Editing an antibody against a Rhizobium response regulator

A threonine at the end of a helix, just before the chain turns through a glycine, marks this site on a response regulator transcription factor from Rhizobium. The binder is an antibody Fv. All structures and binding changes here come from computation, and none has been observed experimentally.

The target, possibly a single domain of the protein, is: MRACPLKKSEVEIIQALANGRQLKQIARETGAPISTIHSSMQRVRERIGAGDTTASLVAHAMRKGWIQ

The starting antibody is: VH: QVQLKQSGPGLVQPSQSLSITCTVSGFSLKEYNIHWVRQSPGKGLEWLGVITIFSLELYNTPFTSRLSINKDNSKSQVFFKMNSLQSNDTAIYYCARPYQRPARNLAYWGQGTLVTVSA VL: DILLTQSPVILSVSPGERVSFSCRASQSVSNNLHWYQQRTNGSPRLLIKYATTSMDGIPSRFSGSGSGTDFTLSINSVESEDIADYYCQQSKQWPTTFGAGTKLELK

This is the structural model for those sequences.
């Protein structure tokens, strides 16, 4: 596996998405504004070249071995 | 018993950095956010930021360029670092845990760390 | 940011008197308003959460009321151990904010 280019929070959020959480649930559990979480994930998708959806982000991270 | 213990007091020269370690016990950093609040004569109680259960950091706007909060879940430690301190940053700095996971009502507080920035 | 205005700045009372602390928010915070006590050289202590709910171990003489923009903390019979500063905090919006405090002292 290659070294993961994601921040710790980015890996943790994408792993939570892969485990079936929605962005609104992550916002509720962290207490963070949902807009902050949406923007963070959009910047990750753009930075790593993943597709436009949560599913494509999760699939991309799984294929790279960055999450389980 | 829930406890938050902070590293000791500090004297900081202008433009230098402040580092405080908050060591927690009686709960997991995977379960609760840790907030940082300071108390100064000029501005009273002022919320600085939080590190969340998913390690996402949120900062109060005036501090975004010079404050970082990190944690090590396995060591039960939260690390507060603030750069470019000036005299008006003299305050007591606290780490605190909410009563409930996503809440911001701060039920458990560290003992505070007095930080003095020389004029 | 939501501004919390506490009044008065100082309350001077005799033991046994009833006192009230006021906290007014610049916009509605619903019930997301919390009260803290801070004794000299101590850390803040959460007394009342969500405007009206007492924390475990808080003496029954303390009570909270209000919603929206106007909130009150009351002590129905002040004791000497209640000498402290009292703060309100709103948790409706980021960033969470605190009032400037009210000092309770004995005559």
């Amino acid at each position: 596996m290659r070294a993961c280019p994601l921040k710790k929070s980015e890996v943790e959020i994408i792993q939570a998405l892969a485990n079936g959480r929605q962005l609104k649930q992550i916002a509720r559990e962290t207490g963070a504004p949902i807009s902050t979480i949406h923007s963070s994930m959009q910047r990750v998708r753009e930075r790593i070249g993943a597709g436009d959806t949560t599913a494509s982000l999760v699939a991309h991270a799984m294929r790279k071995g960055w999450i389980q | 018993q829930v406890q938050l213990k902070q590293s000791g007091p500090g004297l900081v020269q202008p433009s230098q950095s402040l580092s405080i370690t908050c060591t927690v016990s009686g709960f997991s950093l995977k379960e609760y956010n840790i907030h940082w609040v300071r108390q100064s004569p000029g501005k009273g109680l002022e919320w600085l930021g939080v590190i969340t259960i998913f390690s996402l950091e949120l900062y109060n706007t005036p501090f975004t360029s010079r404050l970082s909060i990190n944690k090590d879940n396995s060591k039960s430690q939260v690390f507060f670092k603030m750069n470019s301190l000036q005299s008006n940053d003299t305050a007591i700095y606290y780490c605190a845990r909410p009563y409930q996971r996503p809440a911001r009502n701060l039920a458990y507080w560290g003992q505070g760390t007095l930080v003095t920035v020389s004029a | 940011d939501i501004l919390l205005t506490q009044s008065p700045v100082i309350l001077s009372v005799s033991p046994g008197e009833r006192v009230s602390f006021s906290c007014r928010a610049s916009q509605s915070v619903s019930n997301n308003l919390h009260w803290y006590q801070q004794r000299t050289n101590g850390s803040p202590r959460l007394l009342i959460k969500y405007a009206t709910t007492s924390m475990d171990g808080i003496p029954s003489r303390f009570s909270g009321s209000g919603s929206g923009t106007d909130f009150t903390l009351s002590i129905n019979s002040v004791e000497s151990e209640d000498i402290a500063d009292y703060y309100c905090q709103q948790s409706k919006q980021w960033p969470t904010t605190f009032g400037a405090g009210t000092k309770l002292e004995l005559k």

Numbering runs sequentially along each chain. Each variant is made from and compared with the reference, the best design so far. At first, heavy-chain Asn33, Thr52 and Phe54 meet at that threonine, target Thr30, while light-chain Trp94 lies against the turn beyond it.

The first variant changes heavy-chain asparagine 33 to arginine, and predicted binding is much weaker. The asparagine hydrogen-bonds to the backbone of target Thr30, whereas the variant cannot be placed reliably on the target. Arginine also donates hydrogen bonds, but is probably too long for this spot.

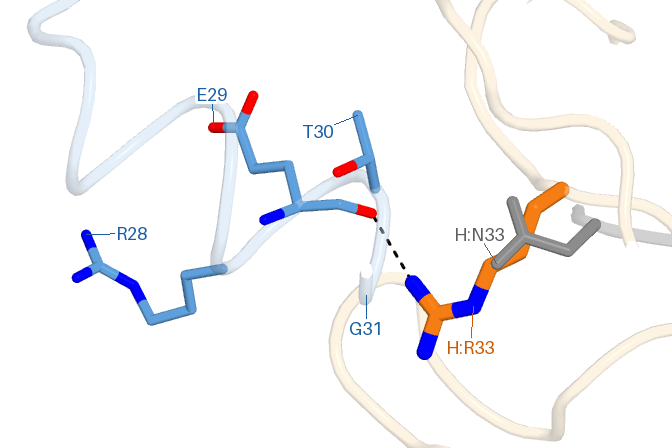
Heavy-chain asparagine 33 to arginine near target Glu29, Thr30 and Gly31, with the old side chain gray, the new one orange and target residues blue. Here and below, any dashes link polar atoms that lie close in one sampled model; a bond that most other predictions lack is treated as absent in the text.

With heavy-chain phenylalanine 54 to proline, computed binding goes down sharply. The phenylalanine rests against target Glu12, Ala16, Ile26 and Thr30, and its replacement leaves no dependable pose. Proline likely covers too little of this patch and may also distort the CDR-H2 loop.

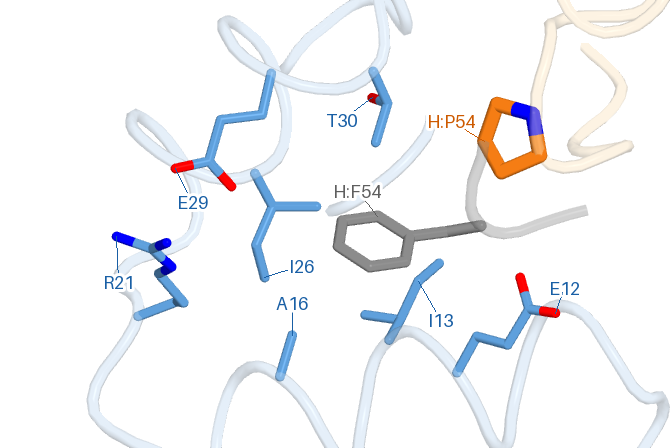
Heavy-chain phenylalanine 54 to proline, with target Glu12, Ala16, Ile26 and Thr30.

Next come two heavy-chain edits, leucine 56 to phenylalanine and arginine 101 to tyrosine. Predicted affinity falls steeply. In the reference, the leucine contacts target Ile37 and the arginine grazes target Glu29. The new arrangement is uncertain, so either added bulk or lost charge could be responsible.

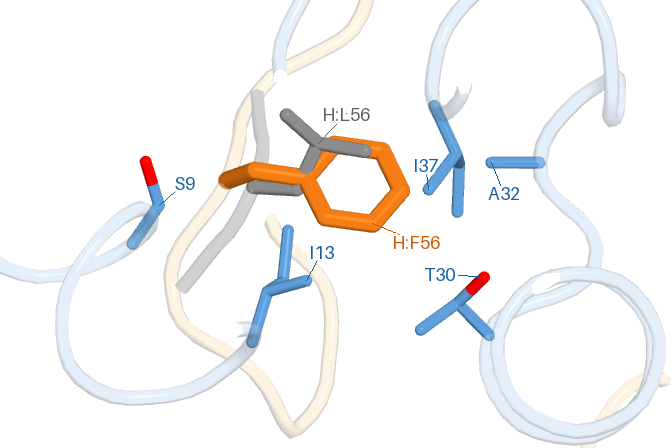
Heavy-chain leucine 56 to phenylalanine, overlaid on the earlier pose near target Ile13, Ala32 and Ile37.

Pairing heavy-chain serine 55 to arginine with leucine 58 to isoleucine is computed to be unfavorable. The arginine keeps the serine's contacts with target Lys8 and Ser9, and trades its hydrogen bond to target Glu12 for a salt bridge. The isoleucine retains target Ala32 but loses Pro33. An exposed salt bridge competes with water, and may not repay the lost packing.

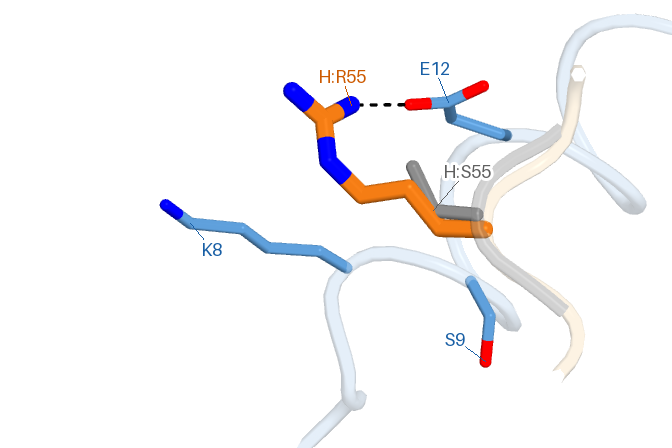
Heavy-chain serine 55 to arginine, with target Lys8, Ser9 and Glu12.

When heavy-chain phenylalanine 54 to leucine accompanies proline 102 to tyrosine, predicted affinity is far lower. No trustworthy pose emerges. Leucine is hydrophobic but lacks the flat ring that lay against target Ala16 and Ile26. Tyrosine adds bulk where proline only brushed target Arg28, Glu29 and Gly31. Either could account for the loss.

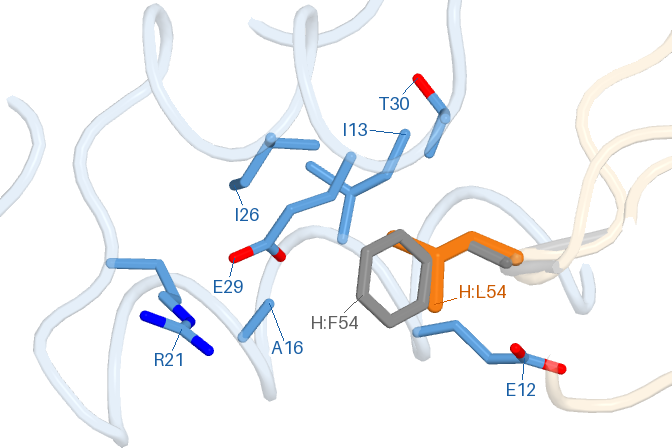
Heavy-chain phenylalanine 54 to leucine, with target Ala16, Ile26 and Thr30.

Heavy-chain leucine 56 to histidine, together with proline 102 to glutamine, makes predicted binding much weaker. The complex is too uncertain to read new contacts. Histidine puts a polar ring where leucine met target Ile37, and glutamine removes proline's restraint on CDR-H3, but their effects cannot be separated.

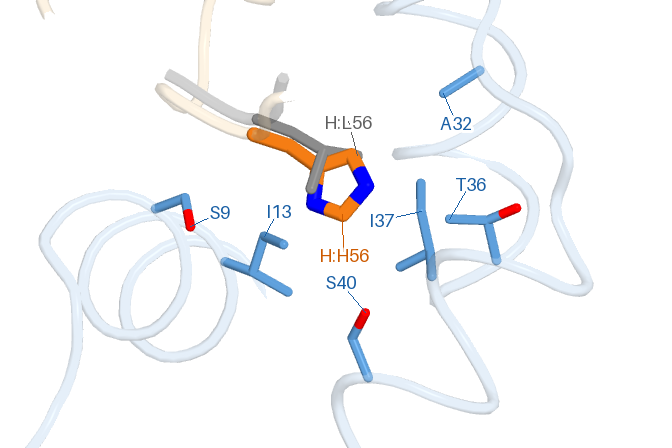
Heavy-chain leucine 56 to histidine, with target Ile13, Ala32 and Ile37.

Changing only heavy-chain leucine 56 to serine sends computed binding far down. The variant has no well-defined position on the target. A small hydroxyl side chain presumably cannot replace leucine's nonpolar surface beside target Ile37.

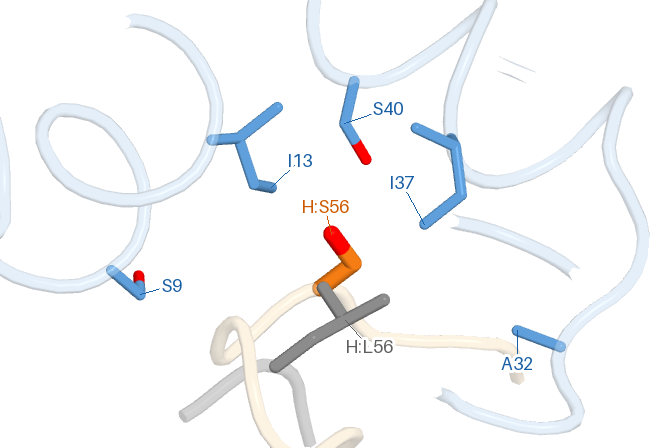
Heavy-chain leucine 56 to serine, with target Ile13, Ala32 and Ile37.

Heavy-chain asparagine 33 to tyrosine plus light-chain tryptophan 94 to isoleucine is computed to be highly unfavorable. Both original residues hydrogen-bond to target backbone, the asparagine at Thr30 and the tryptophan at Gly31, and the tryptophan also covers target Pro33. Disturbing both together may be too much, though no reliable pose is available to show it.

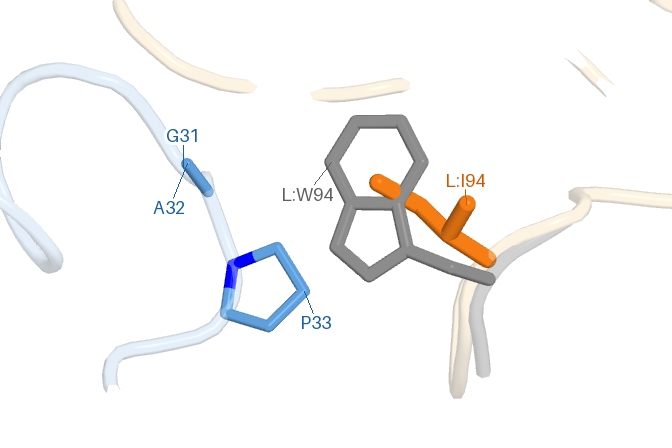
Light-chain tryptophan 94 to isoleucine, overlaid on the earlier pose near target Gly31, Ala32 and Pro33.

For heavy-chain leucine 56 to threonine, predicted affinity falls a long way. Again the placement is uncertain. Threonine has one more methyl group than serine, yet is likely still too short and polar to stand in for leucine near target Ile37.

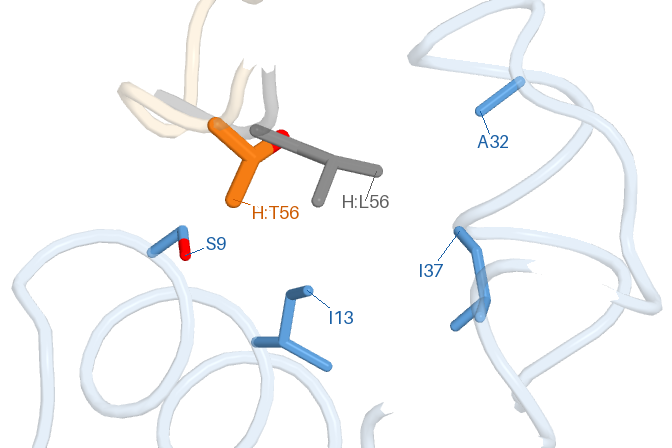
Heavy-chain leucine 56 to threonine, overlaid on the earlier pose near target Ile13 and Ile37.

With heavy-chain phenylalanine 54 to tyrosine and light-chain tryptophan 94 to leucine, predicted affinity is far higher. Tyrosine keeps the ring's packing and adds a hydrogen bond to target Glu29. The leucine only skims target Gly31, giving up the tryptophan's hydrogen bond and its contact with target Pro33.

Elsewhere, heavy-chain Arg104 now hydrogen-bonds to the target Gly31 backbone, heavy-chain Lys71 forms a backbone hydrogen bond with target Lys8, and heavy-chain Pro102 settles against target Glu29. Heavy-chain Leu56 slips away from target Ile37, so that particular contact seems dispensable. The new hydroxyl is an appealing explanation, but neither edit is tested alone. Both enter the reference.

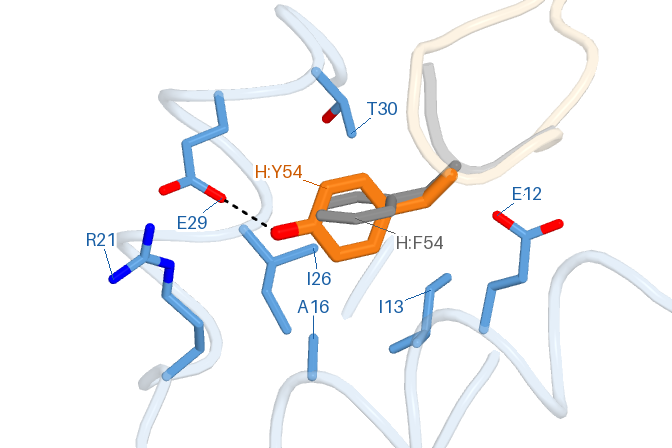
Heavy-chain phenylalanine 54 to tyrosine, with target Glu12, Ala16, Ile26, Glu29 and Thr30.

Computed binding goes down heavily for heavy-chain tyrosine 54 to glutamine with leucine 58 to arginine. No convincing pose remains. Glutamine can hydrogen-bond but has no ring to cover target Ala16 and Ile26, while arginine brings a charge to the nonpolar contact with target Ala32. Both are plausible costs.

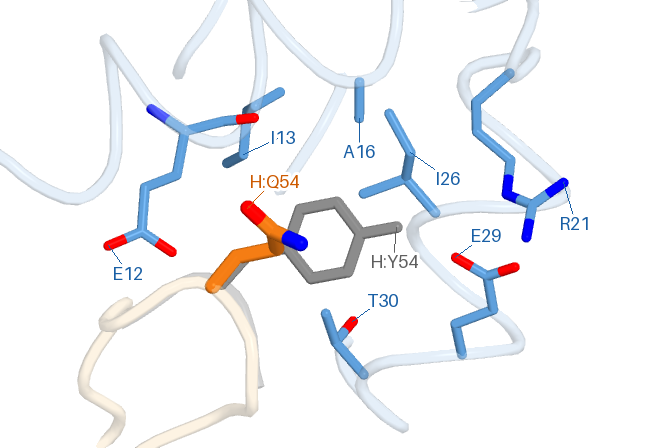
Heavy-chain tyrosine 54 to glutamine, overlaid on the earlier pose near target Ala16, Ile26 and Glu29.

Combining heavy-chain serine 55 to glycine with leucine 56 to isoleucine gives weaker predicted binding. Isoleucine packs against target Ile13, Ala32 and Ile37, more fully than the leucine does. Glycine, however, loses the hydrogen bond to target Glu12 and the packing on Lys8. Heavy-chain Lys71 also loses its hydrogen bond, and heavy-chain Ile53 shifts from target Glu29 to Thr30. The polar losses may outweigh the added packing.

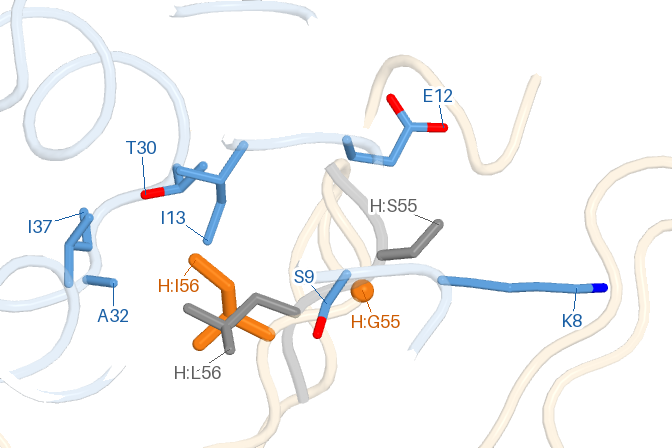
Heavy-chain serine 55 to glycine and leucine 56 to isoleucine, with target Lys8, Glu12, Ile13 and Ile37.

On changing heavy-chain proline 102 to glutamate, predicted affinity rises. The glutamate keeps proline's packing on target Arg28 and Glu29 and forms a salt bridge with Arg28, though it sits near the like charge of Glu29. Heavy-chain Arg101 now pairs with that target glutamate, so complementary charges probably explain the gain.

Heavy-chain Asn33 moves its hydrogen bond from the target Thr30 backbone to that of Glu29, and light-chain Leu94 closes on target Gly31. Heavy-chain Arg104 loses its bond to that glycine, and heavy-chain Ser55 its packing on target Ser9. This variant becomes the reference.

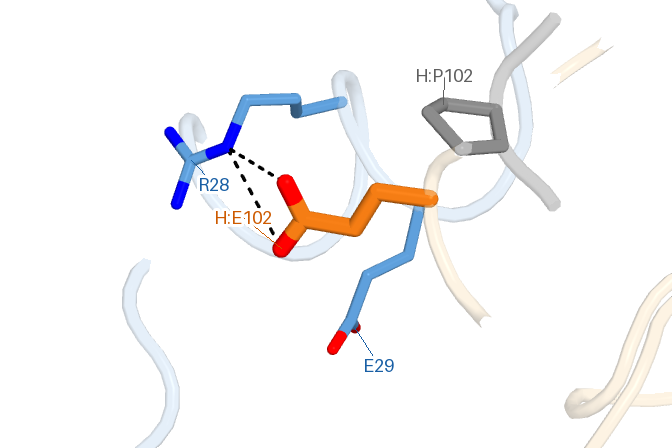
Heavy-chain proline 102 to glutamate, with target Arg28 and Glu29.

Heavy-chain glutamate 57 to aspartate with arginine 104 to glutamine gives stronger predicted binding. Neither acid makes a lasting target contact. Glutamine keeps the arginine's packing on target Gly31 and adds a hydrogen bond to the target Arg28 backbone, while heavy-chain Arg101 gains packing on target Glu29. A shorter, neutral amide may suit this helix end, although its contribution is not isolated. Both edits are carried forward.

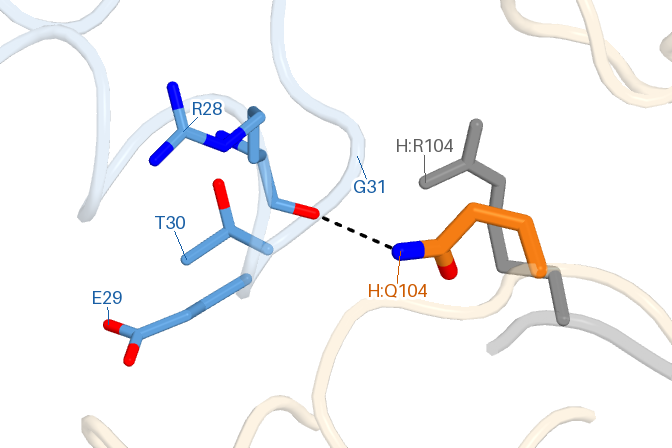
Heavy-chain arginine 104 to glutamine, with target Arg28 and Gly31.

After heavy-chain glutamine 100 to serine, predicted affinity is essentially unchanged. Neither side chain engages the target consistently, which plausibly explains the indifference. The reference keeps its glutamine.

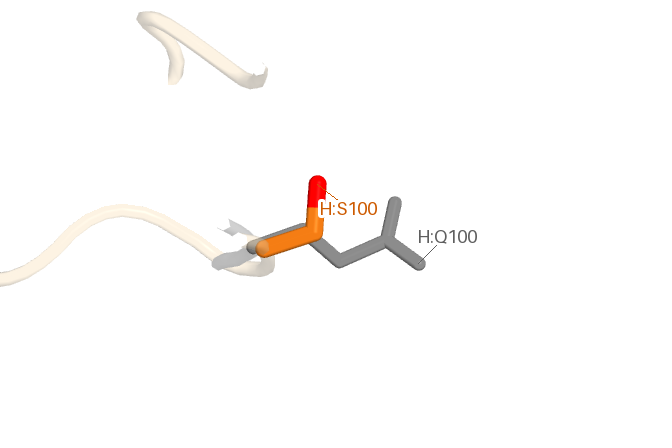
Heavy-chain glutamine 100 to serine, with no target residue close enough to draw.

The best design overall carries heavy-chain Tyr54, Asp57, Glu102 and Gln104 with light-chain Leu94. Its interface is modelled with confidence, and its predicted binding is much stronger than at the start.

Its sequence is: VH: QVQLKQSGPGLVQPSQSLSITCTVSGFSLKEYNIHWVRQSPGKGLEWLGVITIYSLDLYNTPFTSRLSINKDNSKSQVFFKMNSLQSNDTAIYYCARPYQREAQNLAYWGQGTLVTVSA VL: DILLTQSPVILSVSPGERVSFSCRASQSVSNNLHWYQQRTNGSPRLLIKYATTSMDGIPSRFSGSGSGTDFTLSINSVESEDIADYYCQQSKQLPTTFGAGTKLELK

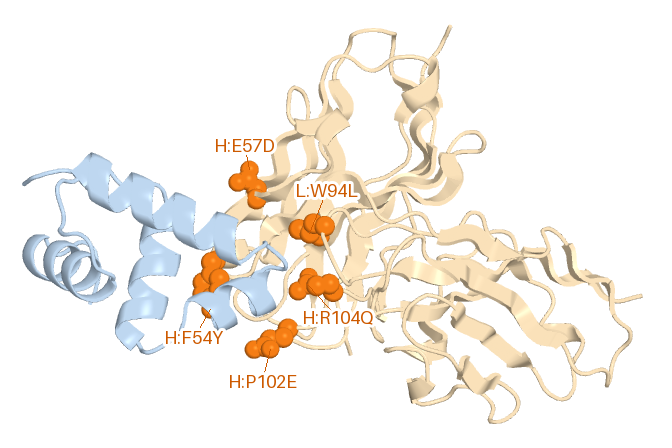
The final complex, with the target pale blue, the antibody pale orange and the changed side chains as orange spheres.

Against this target, the predictions favor an aromatic ring at heavy-chain 54, over target Ile13, Ala16, Ile26 and Thr30, with tyrosine also reaching target Glu29. Around it they favor retaining heavy-chain Ser55 for its hydrogen bond to target Glu12, and leucines at heavy-chain 56 and 58 for nonpolar packing. At the helix end they favor opposite charges, heavy-chain Glu102 facing target Arg28 and heavy-chain Arg101 facing target Glu29, with amides at heavy-chain 33 and 104 bonding to target backbone. Leucine at light-chain 94 appears sufficient against target Gly31.

The clearest things to avoid are arginine at heavy-chain 33, proline at 54, and small polar residues at 56. Other ringless residues at 54 and replacements of Ser55 also accompany weaker predicted binding, though only in paired edits.